# Mutating an antibody Fv against a DUF2493 domain-containing protein

The surface covered by the binder was mostly helical, with a nonpolar patch of leucine and isoleucine, several charged side chains and some adjoining loop residues. It belonged to a DUF2493 domain-containing protein from a marine sediment metagenome, and the binder was an antibody Fv. All structures and effects on binding described here were computed, and none was measured in a laboratory.

Target sequence: MKVGFTGTRQGMTDVQCARLELALKELGATEFHHGDCIGADFQAALIVQGMEGIKIVCHPPENPKFRANVPLRPGDTIFPTRHYIERNHDIVDACEHLLVAPLYNAETQRSGTWATYRYAVSRKLPITIIKR

Starting design: VH: QVQLQQSDAELVKPGASVKISCKASGYNTTYFHMHWVKQKPEQGLEWIGYIFPALGLTKYNEKFKGKATLTADKSSSTAYMQLNSLTSEDSAVYFCKMGYDEYWGQGTTLTVSS VL: DIVMTQSQKFMSTSLGNRVSVTCKASQNVLKQIAWFQQKPGQSPKTLIYSASKRHSGVPDRFTGSGSGTDFTLTINNVQSEDLAEYFCQQNMYYPDTFGGGTKLEIK

The predicted pose of the binder on its target:
């Protein structure tokens, strides 16, 4: 299963980190796509690095200030940088399931994480919310 | 080449505490789970828990809560396990194991003898 | 906790034979199974992860199969260096748990 991820620059709680790990196991993930952003993307990528059998696919942002630069393992992939909106759409379009780790459990209008969620809904992609 | 070097064997008295170290070379272990595993002679393996230094996470097998405390020194890529209130049941070989690539330390033998 | 059962504690075989080590989980663990080899006086060595994927440097004669609750490590063309104890482990749910081990003797 190709699994995409979106989360905030504020990061995940310990509970969200544990829930993410379990969700990836339950989905039978073989690929993990993330935005290489500071905060939640960084945390999630590090967790997946410790999970056997999951290839990491990195979709980095154009702005180097927010780029986490997660170290790559052999077999992991990094794409060219793109504008953050297009990069988020690429993640959704490349995957069969989206994991969303929001700052708040309720949807907000001015959240990049929730904007990616709304795009996935429009594409009828299955979604799991990694609640706080 | 990843190598996990554990501290030397320990012989201790009941009621004491011991701190076992696990130093990595070839990897910055702050970015990975470091697991700890107990093996008694002629018995199976038991998972104690892990520490994930970069994320500030620890997870314990409930059986070992209060017995084991996991810490790490990020600057030296060294993980530690402290075992408290030792009894003869704590006599075992203890391994550290990296969560990725599945490399194991050489083991540290702990003997608790009255 | 998930109980991992290796029903055969000892197996004996001859060089060149095929042997199968079995492991049963007390509940569904999907493909979250690893297999380890431990030679006398040594630390364990990972052979298989994700039920069927060989770890780096592991010979092709080691294969893993199964999903759900029933898992098998198969050793084809057994070699003298395969004298070891073999353990399964699930990592689907914490705590991680191990099978009791199967000792392979080579005649």
């Amino acid at each position: 299963m190709k699994v995409g991820f979106t989360g905030t620059r504020q990061g995940m709680t310990d509970v969200q980190c544990a829930r993410l790990e379990l969700a990836l196991k339950e989905l039978g993930a073989t690929e993990f796509h993330h935005g290489d952003c500071i905060g939640a993307d960084f945390q999630a990528a590090l967790i997946v690095q410790g999970m056997e059998g999951i290839k990491i696919v990195c979709h980095p942002p154009e702005n180097p200030k927010f780029r986490a630069n997660v170290p790559l393992r052999p077999g992991d992939t990094i794409f060219p940088t793109r504008h953050y909106i297009e990069r988020n759409h690429d993640i959704v379009d490349a995957c069969e399931h989206l994991l969303v780790a929001p700052l708040y459990n309720a949807e907000t209008q001015r959240s990049g994480t929730w904007a990616t969620y709304r795009y996935a809904v429009s594409r009828k992609l299955p979604i799991t919310i990694i609640k706080r | 080449q990843v190598q996990l070097q554990q501290s030397d064997a320990e012989l201790v008295k009941p009621g004491a505490s011991v701190k076992i170290s696990c130093k990595a070379s070839g990897y910055n272990t702050t970015y990975f789970h470091m697991h700890w595993v107990k093996q008694k002679p002629e018995q199976g393996l038991e998972w104690i828990g892990y520490i994930f230094p970069a994320l500030g996470l620890t997870k314990y097998n409930e059986k070992f809560k209060g017995k084991a405390t996991l810490t790490a020194d990020k600057s030296s890529s060294t993980a530690y396990m402290q075992l408290n209130s030792l009894t003869s049941e704590d006599s075992a070989v203890y391994f550290c194991k990296m969560g990725y690539d599945e490399y194991w330390g050489q083991g540290t033998t702990l003997t608790v003898s009255s | 906790d998930i109980v991992m059962t290796q029903s055969q504690k000892f197996m004996s075989t001859s060089l060149g034979n095929r042997v199968s080590v079995t492991c049963k989980a007390s509940q569904n663990v999907l493909k979250q199974i690893a297999w380890f080899q431990q030679k006398p006086g040594q630390s364990p060595k990972t052979l298989i992860y994700s039920a069927s994927k060989r770890h780096s440097g592991v010979p092709d004669r080691f294969t893993g199969s199964g999903s759900g609750t029933d898992f098998t490590l198969t050793i084809n063309n057994v070699q003298s260096e395969d004298l070891a104890e073999y353990f399964c482990q699930q990592n689907m749910y914490y705590p991680d748990t191990f099978g009791g081990g199967t000792k392979l003797e080579i005649k």

Numbering ran sequentially along each chain, without a standard antibody scheme, and residues marked heavy or light belong to the binder. At the start, CDR-H1 and CDR-H2 covered target Q43, L46, I47 and Q49 and reached D14, while CDR-H3 met target E52 and R73. CDR-L1 and CDR-L3 lay along the target helix bearing E21, L22, K25 and E26. Each mutation was made on the working design, meaning the best one so far, and compared with it.

## 1. Heavy Y100->L

The heavy Y100->L variant was predicted to engage the target far less strongly than the starting design did. In CDR-H3, the tyrosine had rested against target R73, and with leucine the Fv could not be placed reliably on the target. An aromatic ring can stack with the flat, charged end of an arginine, so leucine's lack of a ring was a plausible cause. Tyrosine was retained.

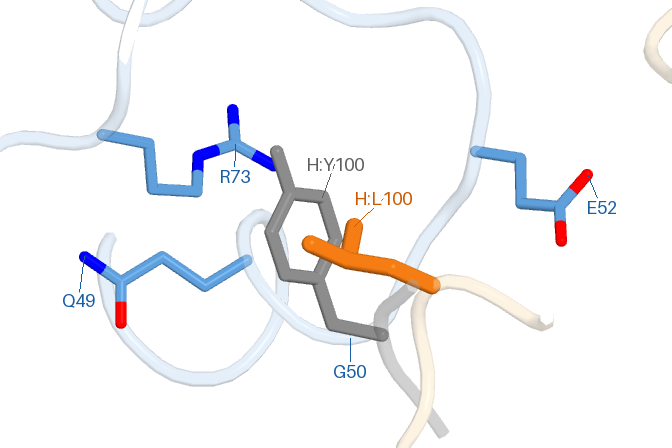
Heavy Y100->L is shown with target Q49, G50, E52 and R73, the old side chain in gray, the new one in orange and the target residues in blue. These views use one predicted model apiece and draw its polar contacts as dashes; the discussion ignores those that don't recur across predictions.

## 2. Heavy F32->Y

Heavy F32->Y was evaluated for its effect on binding, and the computed call was strongly unfavorable. The CDR-H1 phenylalanine had lain against target Q49, whereas the variant gave no dependable binding geometry. Tyrosine adds only a hydroxyl, which suggested that the site had little room or no suitable partner for a polar group at the ring's tip. The mutation was dropped.

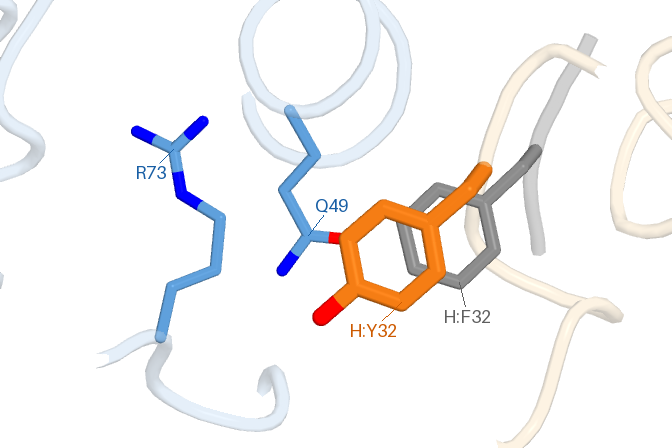
Heavy F32->Y is shown with target Q49 and R73.

## 3. Light Y94->N

Binding was modelled for light Y94->N, which hurt it severely. This CDR-L3 tyrosine had both hydrogen-bonded to target E21 and leaned against it. With asparagine, the arrangement of the complex became uncertain. Asparagine can also donate a hydrogen bond, but it was probably too short to replace the ring and its hydroxyl. The working design was unchanged.

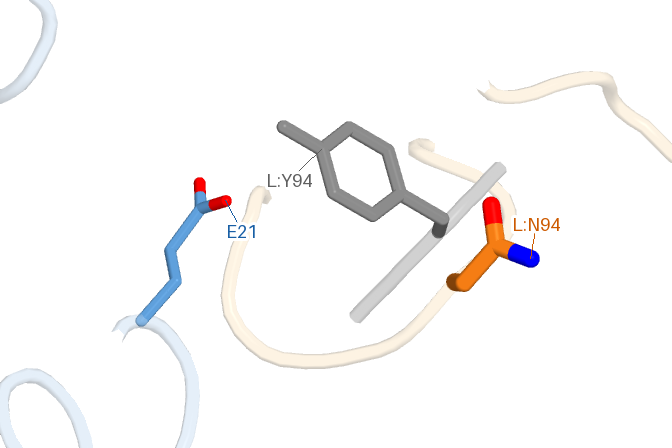
Light Y94->N is shown with target E21.

## 4. Light Q32->V

The light Q32->V variant was predicted to lose much of its affinity for the target. The CDR-L1 glutamine had sat against target K25, and the valine variant yielded no trustworthy complex. A short, branched side chain may have failed to reach the lysine or may have disturbed the loop. Glutamine stayed.

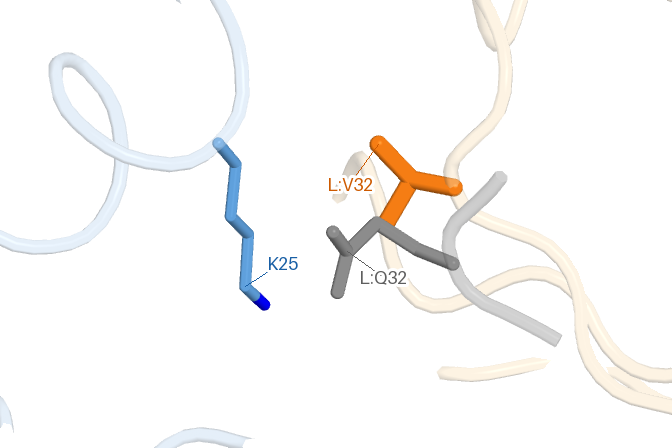
Light Q32->V is shown with target K25.

## 5. Light Y93->L

In the prediction, the light Y93->L variant bound far more weakly than the working design. The tyrosine had covered target L22, but after the mutation the Fv had no well-defined placement. Leucine is a reasonable partner for another leucine in general, so the loss suggested that the ring's breadth or reach mattered beyond simple hydrophobicity. The mutation was set aside.

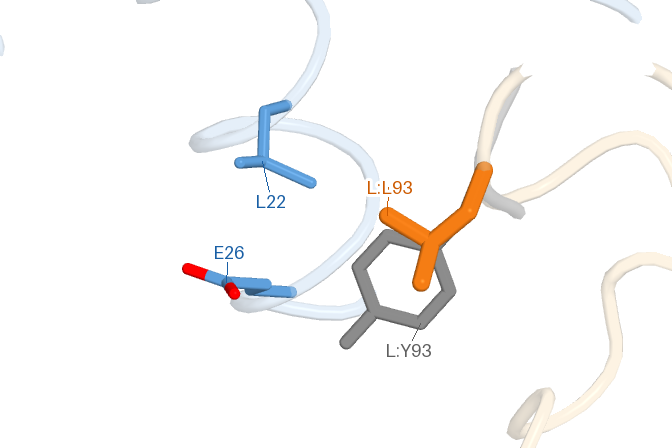
Light Y93->L is overlaid on the working design's pose, with target L22 and E26.

## 6. Heavy Y31->W

For heavy Y31->W, the computed effect on binding was about neutral. Tyrosine had contacted target L46, and tryptophan kept that contact while extending to target F42. This CDR-H1 position accepted a larger aromatic ring, but touching more of the nonpolar surface brought no clear benefit. The working design kept its tyrosine.

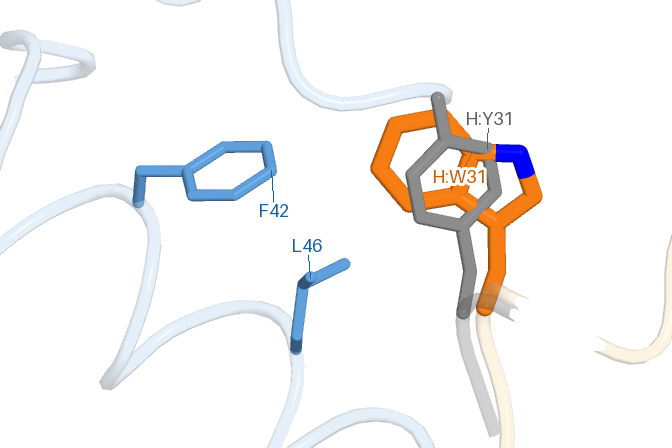
Heavy Y31->W is shown with target F42 and L46.

## 7. Heavy F52->W

Heavy F52->W greatly hurt predicted binding. The CDR-H2 phenylalanine had pressed against target L46, and no reliable complex emerged with tryptophan. Although heavy positions 31 and 52 shared that target partner, position 52 appeared to have much less room for a bulky ring. The mutation was not kept.

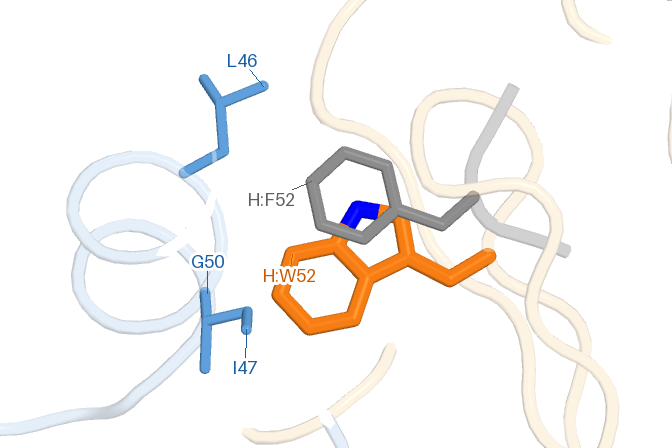
Heavy F52->W is shown with target L46, I47 and G50.

## 8. Light Y94->P

The light Y94->P variant was expected to suffer a large loss of affinity. Proline removed the ring and hydroxyl that had engaged target E21, and the binding mode was left unresolved. It may also have distorted CDR-L3, but since asparagine had fared similarly, loss of the tyrosine's interactions was the simpler reading. The starting design remained the working design.

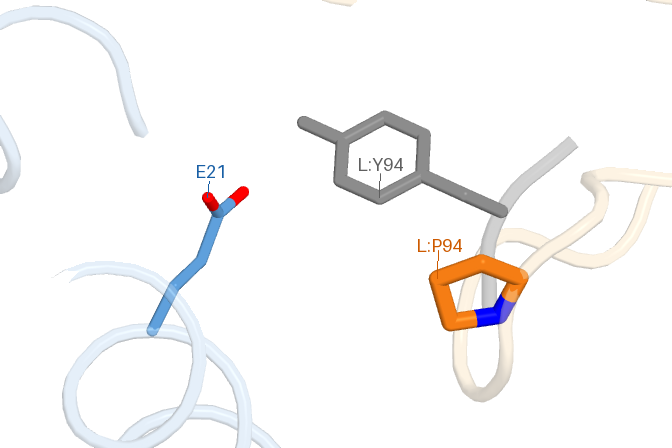
Light Y94->P is shown with target E21.

## 9. Light N91->R

The light N91->R variant was predicted to engage the target more strongly than the working design did. Asparagine had made a backbone hydrogen bond to target K25. Arginine preserved it and added a salt bridge to target E52, while heavy Y31 gained a contact with target P71.

Target E52 lay close to the like-charged heavy E102, so a long, positive side chain plausibly both paired with the target and eased an acidic neighborhood. This variant became the working design.

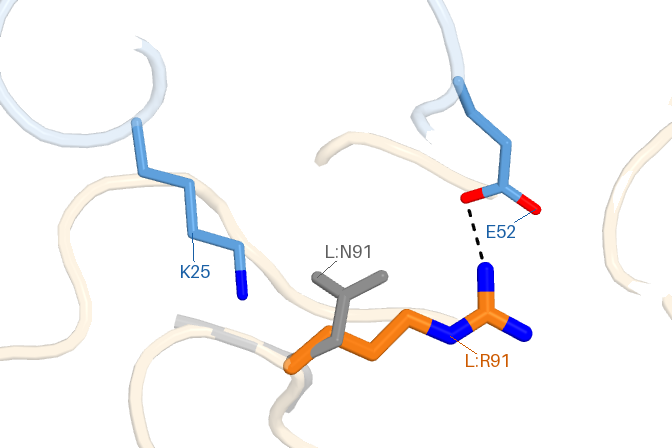
Light N91->R is shown with target K25 and E52.

## 10. Heavy L55->N

Heavy L55->N was assessed, and the prediction was strongly unfavorable. In the working design, this CDR-H2 leucine had nestled against target Q43, L46 and I47. With asparagine, the Fv could not be positioned with any certainty. The two side chains are similar in size, which pointed to the cost of putting a polar amide on a largely nonpolar patch. Leucine was retained.

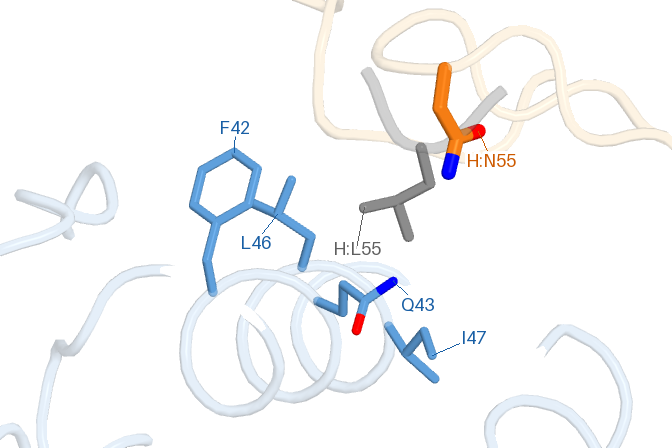
Heavy L55->N is overlaid on the working design's pose, with target F42, Q43, L46 and I47.

## 11. Heavy G99->A

Binding was computed for heavy G99->A, which helped it greatly. The CDR-H3 glycine had only grazed target G50, whereas alanine settled against it. Light R91 also came to lie against target E52, its salt-bridge partner.

A glycine in a helix leaves a shallow hollow, and the new methyl group probably filled the one at target G50. Alanine may also have made CDR-H3 less flexible. The mutation was carried forward alongside light N91->R.

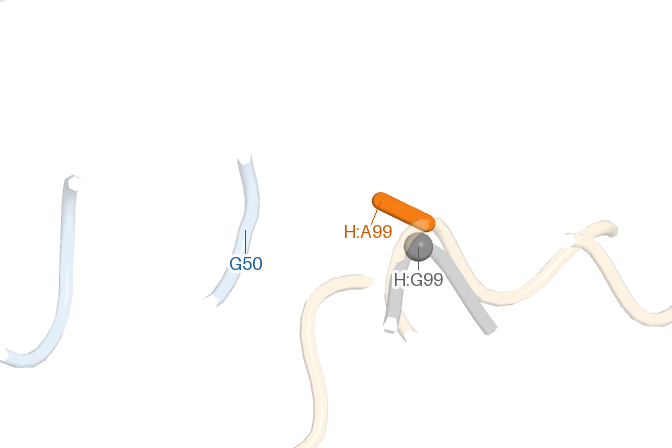
Heavy G99->A is shown with target G50.

## 12. Heavy H33->K

The heavy H33->K variant was expected to keep roughly the affinity of the working design. Histidine had made only marginal contact with target G50, while lysine formed a salt bridge with target E21. Heavy Y31 gained a backbone hydrogen bond to target Q49, heavy F32 met that same glutamine, and heavy F52 reached target I47.

In exchange, packing was lost between heavy Y31 and target P71, heavy A99 and target G50, and light R91 and target E52. The gains and losses apparently cancelled, and histidine stayed.

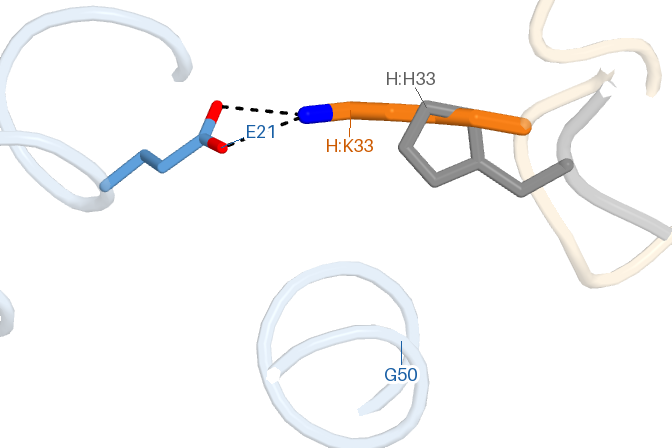
Heavy H33->K is shown with target E21 and G50.

## 13. Heavy F32->Y

Made on the updated working design, the heavy F32->Y variant was predicted to bind far less strongly. Here phenylalanine had no consistent target contact, and tyrosine rested against target Q49. Heavy F52 gained target I47, while heavy L55 lost target L46.

Those shifts did not readily explain so large a drop. Together with design 2, the result suggested that the hydroxyl was poorly accommodated in either background. Phenylalanine was kept.

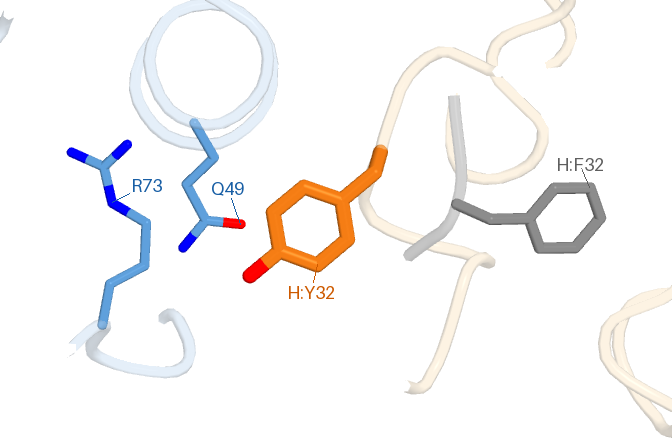
Heavy F32->Y is shown with target Q49 and R73.

## 14. Heavy F52->L

Heavy F52->L was evaluated, and the computed call was favorable. Leucine held the contact with target L46 that phenylalanine had made. In CDR-H1, heavy Y31 gained a backbone hydrogen bond to target Q49, heavy F32 closed onto the same residue, and heavy H33 met target I47. Heavy L55 lost its contact with target I47.

A smaller nonpolar side chain may have let CDR-H1 sit closer to the helix, a reading consistent with the poor result for tryptophan. The mutation joined the working design.

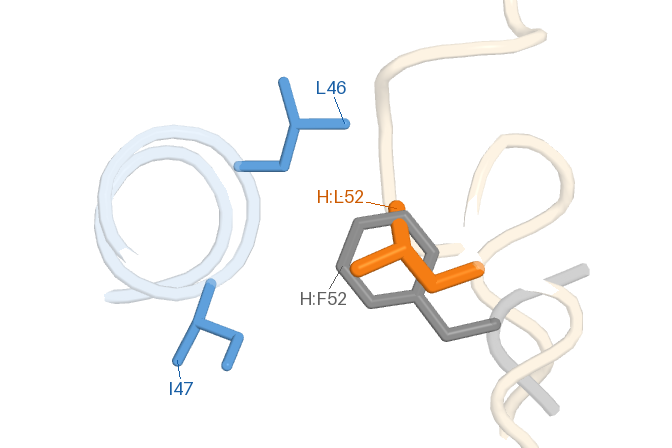
Heavy F52->L is shown with target L46 and I47.

## 15. Heavy L57->N

Binding was modelled for heavy L57->N, which hurt it. By this stage the leucine only brushed target D14, and asparagine did the same, so the contacts did not account for the loss. Leucine was retained.

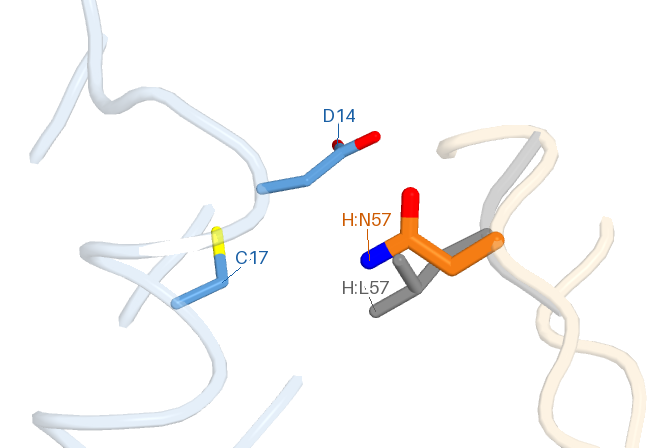
Heavy L57->N is shown with target D14 and C17.

## The resulting design

Design 14 was the best overall, carrying light N91->R, heavy G99->A and heavy F52->L. It was predicted to bind far better than the starting design, and its interface was modelled with confidence.

Final design: VH: QVQLQQSDAELVKPGASVKISCKASGYNTTYFHMHWVKQKPEQGLEWIGYILPALGLTKYNEKFKGKATLTADKSSSTAYMQLNSLTSEDSAVYFCKMAYDEYWGQGTTLTVSS VL: DIVMTQSQKFMSTSLGNRVSVTCKASQNVLKQIAWFQQKPGQSPKTLIYSASKRHSGVPDRFTGSGSGTDFTLTINNVQSEDLAEYFCQQRMYYPDTFGGGTKLEIK

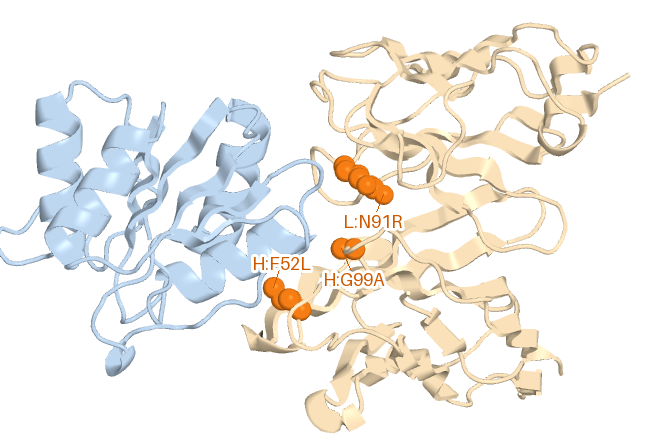
The whole final complex is shown with the target in pale blue, the binder in pale orange and the side chains that differ from the start as orange spheres.

## What this target wants from a binder

Over the target helix bearing F42, L46, I47 and G50, the predictions favored nonpolar side chains of closely matched size: leucine at heavy 52 and 55, and alanine at heavy 99 opposite the glycine. Alongside these, they favored phenylalanine at heavy 32 and accepted either tyrosine or tryptophan at heavy 31.

Across the more charged surface, they favored arginine at light 91 for target E52 and glutamine at light 32 against target K25. Tyrosine was preferred at heavy 100 against target R73, at light 93 over target L22, and at light 94 for its hydrogen bond to target E21.

The predictions argued against trading those tyrosines for smaller, nonaromatic residues, shortening light 32 to valine, enlarging heavy 52, adding a hydroxyl at heavy 32, or placing asparagine at heavy 55 or 57. A new contact, even a salt bridge, was not enough by itself. The favored mutations kept the residue's existing target partner while refining its size or charge.